The surface covered by the binder was a mostly helical face of an archaeal DUF309 domain-containing protein. It offered aromatic and aliphatic side chains for packing, bordered by acidic residues on one side and a cluster of basic ones on the other.

The target sequence: MPPSAQPLSADEEAALEEGCALFDEGKFWHAHESWEDLWNDLKRRSAASNEILLIQGLIQTAALLLHHQRKNRGGVEKQWAKLKPKLDGWTTAWGLDIATHFTVIQSYAEDAGEWTLRAEHHQLPRA

The starting design, a minibinder of 93 residues: EDIFTVSINRTTKDEEAKKELQAIANKVKALGEQEKDKLEDVTQFVRLVQAEYGDDVYAVYRKHGFSEKEAAEATKMFMEDAFVFFMDNYMYQ

Folding the sequences together gives this model.
Amino acid sequence: MPPSAQPLSADEEAALEEGCALFDEGKFWHAHESWEDLWNDLKRRSAASNEILLIQGLIQTAALLLHHQRKNRGGVEKQWAKLKPKLDGWTTAWGLDIATHFTVIQSYAEDAGEWTLRAEHHQLPRA
Amino acid sequence: EDIFTVSINRTTKDEEAKKELQAIANKVKALGEQEKDKLEDVTQFVRLVQAEYGDDVYAVYRKHGFSEKEAAEATKMFMEDAFVFFMDNYMYQ
Repeated sequence: MPPSAQPLSADEEAALEEGCALFDEGKFWHAHESWEDLWNDLKRRSAASNEILLIQGLIQTAALLLHHQRKNRGGVEKQWAKLKPKLDGWTTAWGLDIATHFTVIQSYAEDAGEWTLRAEHHQLPRA
Repeated sequence: EDIFTVSINRTTKDEEAKKELQAIANKVKALGEQEKDKLEDVTQFVRLVQAEYGDDVYAVYRKHGFSEKEAAEATKMFMEDAFVFFMDNYMYQ
């Protein structure tokens, strides 16, 4: 059975949506700032461990794409290895299509060294 | 190869600029190691780097022929490198 996430509070949802909008603009550092706020809120209220790992994995997809823009193969590979177990197995969560996002990020990880993909043209999939 | 070296080499071919920027990057790396157990998240680290070294990075680029706009963009890239550096080494294991 794929996991399911609990609904976010209004403030948590705002932090998620702000990060998603920034991610869609290719502003990966800024997306991480908003999503780190969500991560801290989830920790504060002792949310489920898989939800805390989920937001960590999302933050790490932003870092992976930044490394890809810099053509830093080592950084891409390091972030992929860490984020993979955090995102693998989800279908949807918090209105996001996590399974599709995971597949897209995998294609960027496989693109390391070839550098054919353009991270700034990527939109984070919604459910 | 570390992210700062990759980005520095991509922003400039000026060897003196590279040397000066790498020296700052080395201080940022040392700051990360020094502060890793005190900081709660990556945002705190990048704010610290911006406060301690942001003006220095900007000044190096301006000294070496970057316009105000170009130096601001290159400094932003340097801060983004600090973000992934700290995450790669100390966060979200």

The binder's fourth helix lay across target W29, A63, L66 and H67. Its first helix met target R70, and its tail reached target W39 and Q60. All structures and outcomes here were computed, and none was confirmed by experiment. Each mutant was built on the working design, the best one so far, and compared with it. Substitutions are always in the binder, and the residues they touch are the target's.

## D88E

Binder D88 hydrogen-bonded to H67 and Q79, packed against K78 and made a backbone hydrogen bond with K82. Carrying D88E, the binder was predicted to bind worse than the starting design. Glutamate kept the hydrogen bonds but lost the K78 packing. The charge was unchanged, so the extra methylene probably fitted less well.

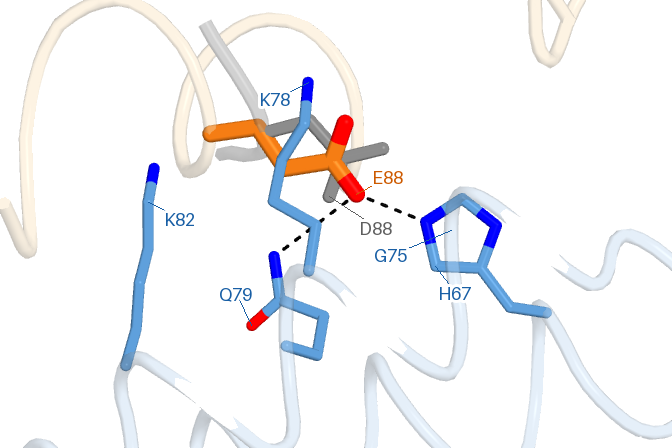
D88E with target H67, Q79 and K82, showing the old side chain in gray, the new in orange and target residues in blue. Here and below, any dashes link polar atoms that lie close in one sampled model; the discussion ignores those that don't recur across predictions.

## K76Y

Binder K76, on the fourth helix, had no consistent contact with the target. Following K76Y, modelled binding was stronger, and this mutant became the working design. The tyrosine packed against W29 and H30 and hydrogen-bonded to H30, while binder F83 gained contact with F28. A ring with a polar tip seemed to suit this aromatic patch.

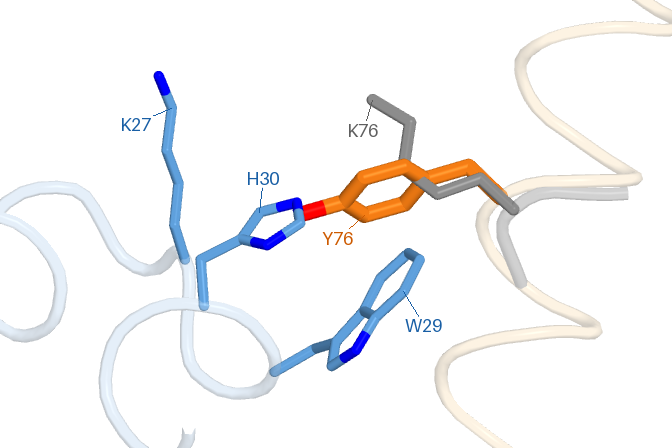
K76Y with target W29 and H30.

## I3E+Y92F

Binder I3 rested on H67, R70 and N72. Binder Y92 lay against W39, Q56, I59 and Q60, and hydrogen-bonded to E36. With I3E+Y92F, predicted affinity worsened sharply. The glutamate hardly reached the target, and phenylalanine kept most of the packing but none of the hydrogen bonds. Either loss could have mattered.

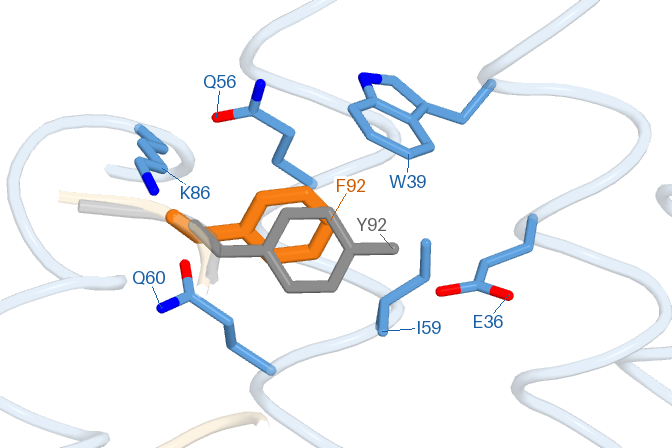
Y92F with target E36, W39, Q56, I59 and Q60.

## D41Y+V84G

Binder D41 hydrogen-bonded to N40 and sat near the like charge of E36, while V84 packed against A63, L66 and H67. D41Y+V84G likely made a poorer binder than the working design. Tyrosine lay against E36, W39 and N40 without the hydrogen bond, and glycine made almost no contact. Lost packing and glycine's tendency to loosen helices may have outweighed any relief of repulsion.

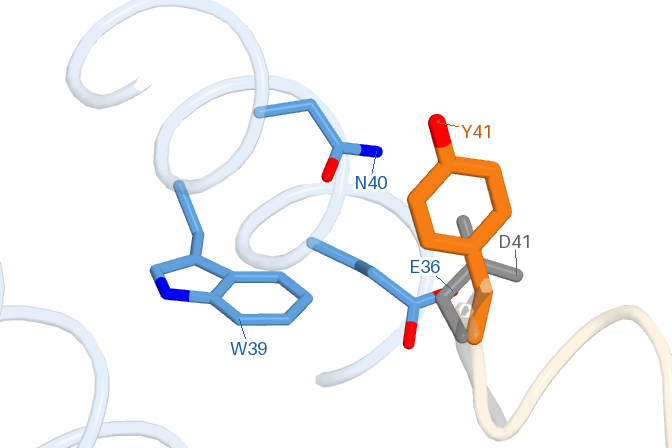
D41Y with target E36, W39 and N40.

## I3Y+F83Y

Binder I3 touched H67, R70 and N72, and F83 nestled among F28, W29, H32, A63 and L66. Here I3Y+F83Y greatly lowered computed binding. Y3 lost R70, and Y83 lost F28 and A63. A hydroxyl may have been hard to bury in that largely nonpolar pocket, though the pair could not be separated.

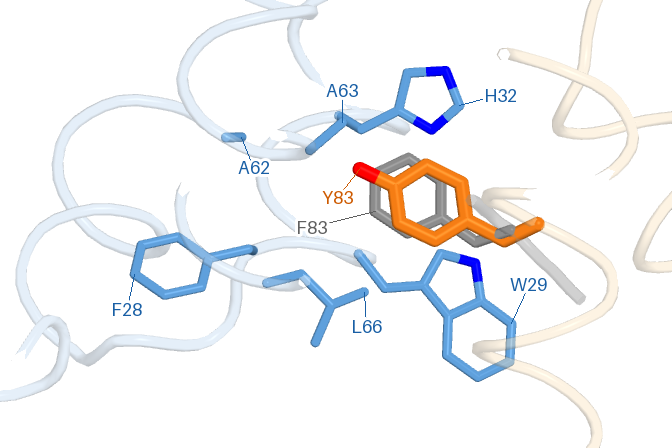
F83Y with target F28, W29, H32, A63 and L66.

## V46F+Q93Y

Binder V46, on the third helix, packed against W29, and the terminal Q93 only grazed K82 and K86. Predicted binding after V46F+Q93Y deteriorated severely. Neither new ring found additional partners, and binder Y76 and M79 both lost contact with W29. The larger phenylalanine may have crowded its neighbours around that tryptophan.

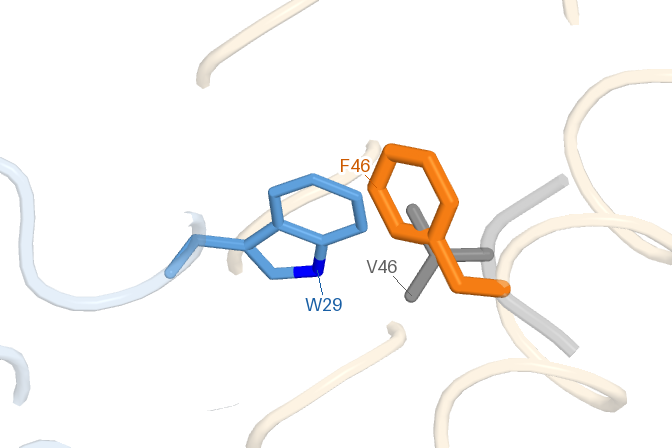
V46F with target W29.

## V84W

Binder V84 fitted against A63, L66 and H67. Carrying V84W, the binder was expected to bind far worse than the working design. Tryptophan reached W29 but gave up H67, and binder I3 and S7 lost their contacts with R70. The indole was probably too bulky, disturbing the interface beyond its own site.

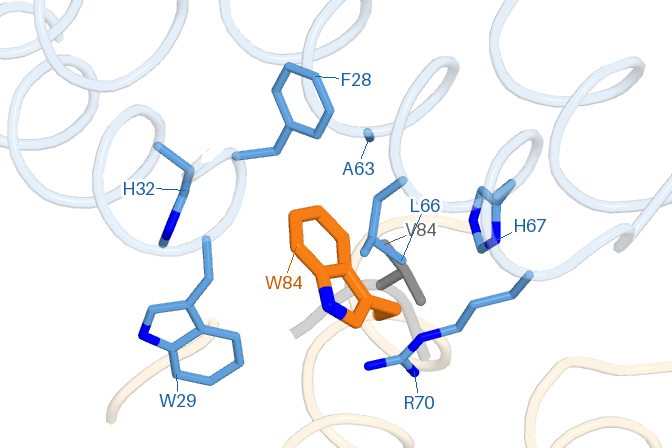
V84W with target W29, A63, L66, H67 and R70.

## M77F+D81W

Both binder residues held R70, M77 through packing and a backbone hydrogen bond, D81 through a salt bridge. Following M77F+D81W, modelled binding was much weaker. Both rings lay against R70, and W81 also touched N72, but the salt bridge and hydrogen bond disappeared, as did the hydrogen bond from binder S7. Aromatic packing apparently could not replace the arginine's polar partners.

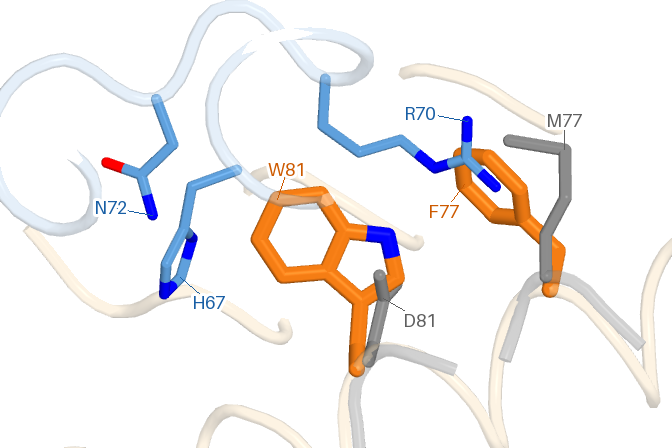
M77F+D81W with target H67, R70 and N72.

## Y76F

Binder Y76 packed against W29 and H30 and hydrogen-bonded to H30. With Y76F, predicted affinity worsened. Phenylalanine retained both packing contacts, but the hydrogen bond went, along with the contact between binder F83 and target F28. Since only the hydroxyl had been removed, it likely supplied part of tyrosine's benefit.

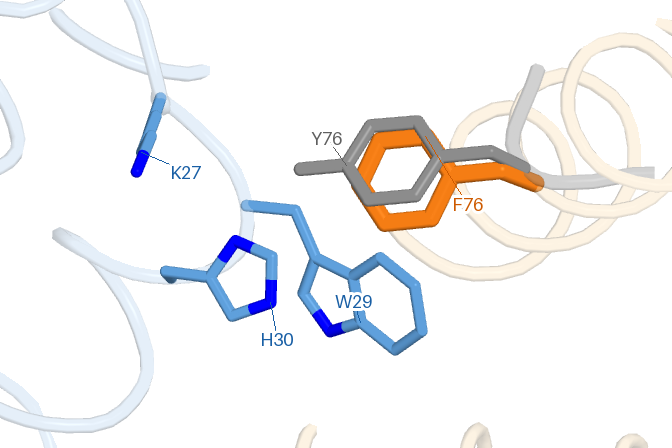
Y76F with target W29 and H30.

## R10W

Binder R10 hydrogen-bonded to the backbone of R70 and sat near positively charged K71. R10W was likely on par with the working design in binding, and was not kept. Tryptophan made no lasting contact. Losing a hydrogen bond and losing a repulsion may have cancelled, or this edge position mattered little.

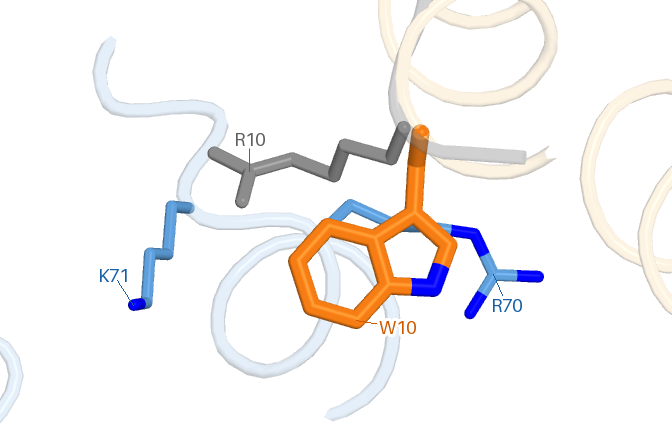
R10W with target R70 and K71.

## M87I

Binder M87 packed against I59, Q60 and A63. Here M87I kept computed binding steady, and methionine stayed. The shorter, branched isoleucine touched only A63, suggesting that the reach to I59 and Q60 was dispensable.

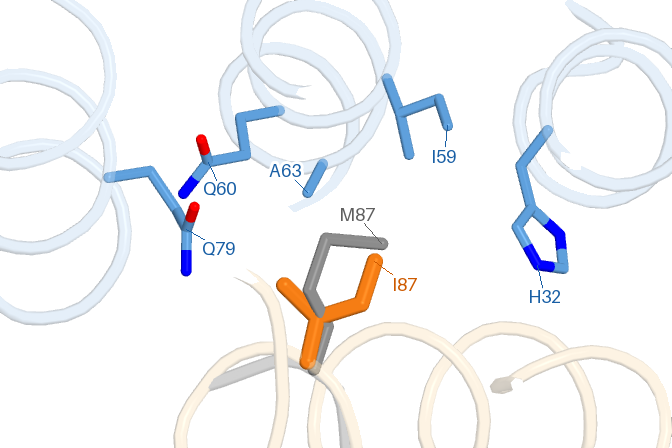
M87I with target I59, Q60 and A63.

## V6I+V42T

Binder V6 touched R70, while V42 packed against H32 and E36 and hydrogen-bonded to E36 through its backbone. Predicted binding after V6I+V42T improved, and both substitutions entered the working design. I6 contacted N72 instead of R70. T42 kept H32 and the backbone bond but lost the E36 packing, and binder Y92 also shed contacts. These changes did not explain the gain, and neither substitution could be credited alone.

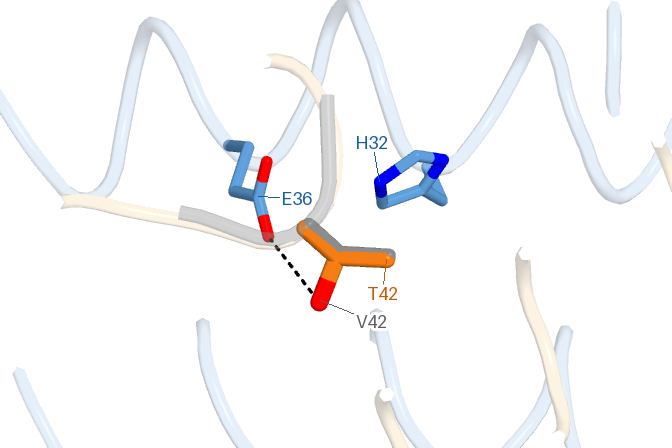
V42T with target H32 and E36.

## F83R

Binder F83 now sat against W29, H32, A63 and L66. Carrying F83R, the binder was predicted to bind far worse than the working design. Arginine formed a salt bridge with E33 and still touched W29 and H32, but abandoned A63 and L66. The new ion pair seemed poor compensation for vacating a hydrophobic pocket.

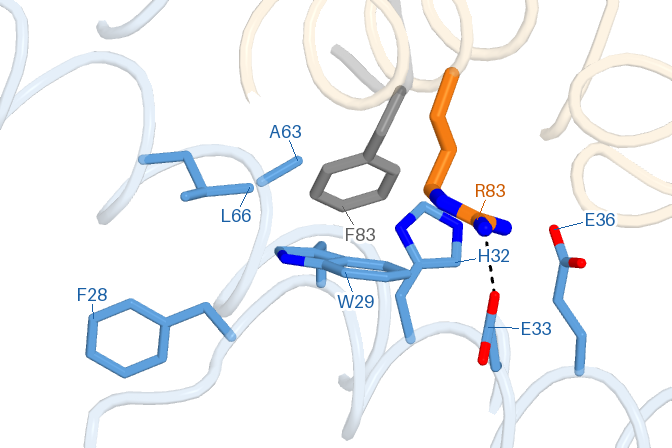
F83R with target W29, H32, E33, A63 and L66.

## Y92T

Binder Y92 covered W39, Q56, I59 and Q60. Following Y92T, modelled binding was weaker. Threonine lost all four contacts and merely brushed K82, to which binder M87 and M91 gained backbone hydrogen bonds. It was probably too small to cover the ring's patch.

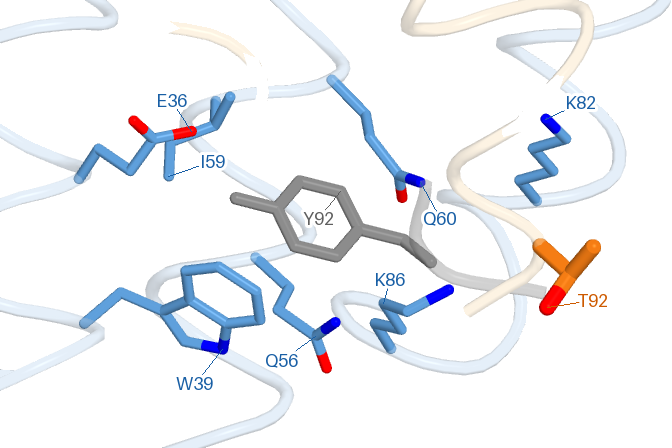
Y92T with target W39, Q56, I59, Q60 and K82.

## I3P+I6L

Binder I3 rested on H67, R70 and N72, and I6 on N72. With I3P+I6L, predicted affinity was maintained, and the working design stood. Proline scarcely touched N72, leucine kept its packing there, and binder E1 gained a backbone hydrogen bond to that residue. The I3 contacts thus appeared replaceable, at least in this combination.

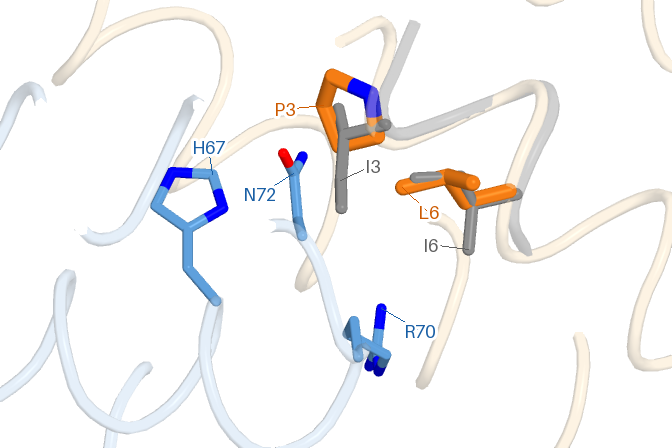
I3P+I6L with target H67, R70 and N72.

## M77D+V84S

Binder M77 packed against R70, and V84 against A63, L66 and H67. M77D+V84S likely gave a poorer binder than the working design. Aspartate added a salt bridge and a backbone hydrogen bond to R70, while serine made only glancing contact. As with glycine, an underfilled position 84 was a plausible cause, though neither was tested alone.

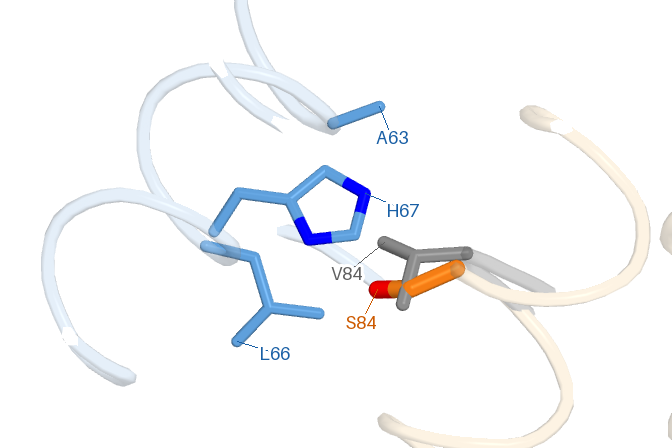
V84S with target A63, L66 and H67.

## D88E+Q93E

Binder D88 hydrogen-bonded to H67, Q79 and, through the backbone, K82, and packed against H67 and K78. Binder Q93 only skimmed K82. Here D88E+Q93E lowered computed binding. E88 lost K78 and K82, E93 gained a backbone hydrogen bond to K86, and binder Y76 lost its bond to H30. The result echoed D88E alone, again suggesting a preference for the shorter acid.

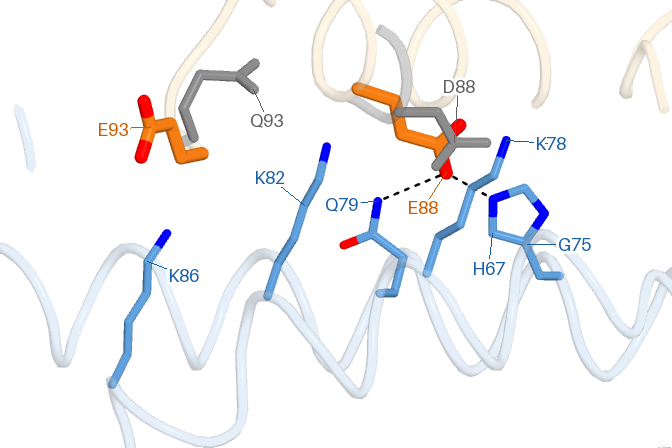
D88E+Q93E with target H67, K78, Q79, K82 and K86.

## Y92W

Binder Y92 lay over W39, Q56, I59 and Q60. Predicted binding after Y92W remained comparable, and tyrosine was retained. Tryptophan preserved all four contacts and added a backbone hydrogen bond to K82. The patch seemed to accept either large polar ring.

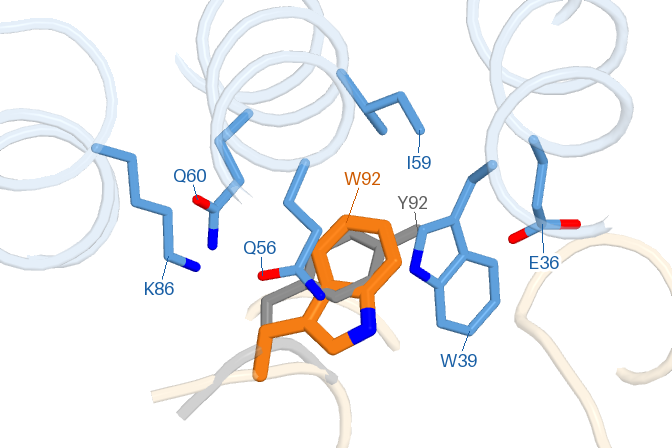
Y92W with target W39, Q56, I59 and Q60.

## The design and its target

The best design overall carried V6I+V42T+K76Y. It was predicted to bind far better than the starting design, with a confidently modelled interface.

Its sequence: EDIFTISINRTTKDEEAKKELQAIANKVKALGEQEKDKLEDTTQFVRLVQAEYGDDVYAVYRKHGFSEKEAAEATYMFMEDAFVFFMDNYMYQ

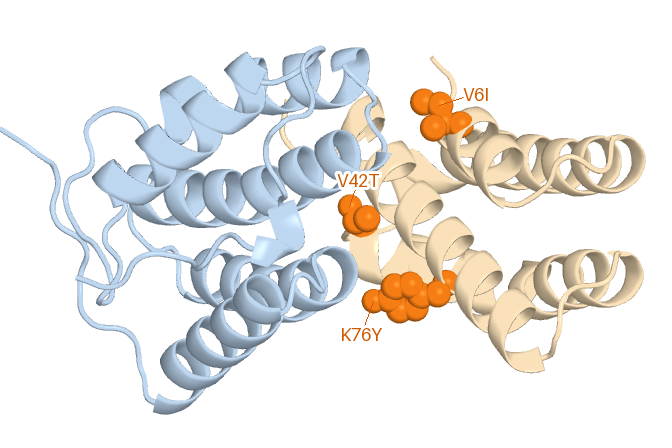
The final complex, with the target in pale blue, the binder in pale orange and side chains differing from the start as orange spheres.

The predictions favored a closely fitted fourth helix. At its core were phenylalanine at binder position 83 and valine at 84, against target W29, H32, A63, L66 and H67. Tyrosine at binder 76, hydroxyl included, suited target W29 and H30, and aspartate at binder 88 suited target H67 and Q79. Target R70 was held by binder S7, E80 and D81, a polar network that seemed worth preserving. Binder 92 did best with tyrosine or tryptophan over target W39 and I59. Binder I6 and T42 were favored as a pair, while positions 10 and 87 tolerated the changes tried.

The predictions argued against arginine at binder 83, tryptophan at 84, a longer acid at 88 and a small residue at 92. With less certainty, since these came in pairs, they also disfavored tyrosine at 83, glycine or serine at 84, and rings at 46, 77 and 81.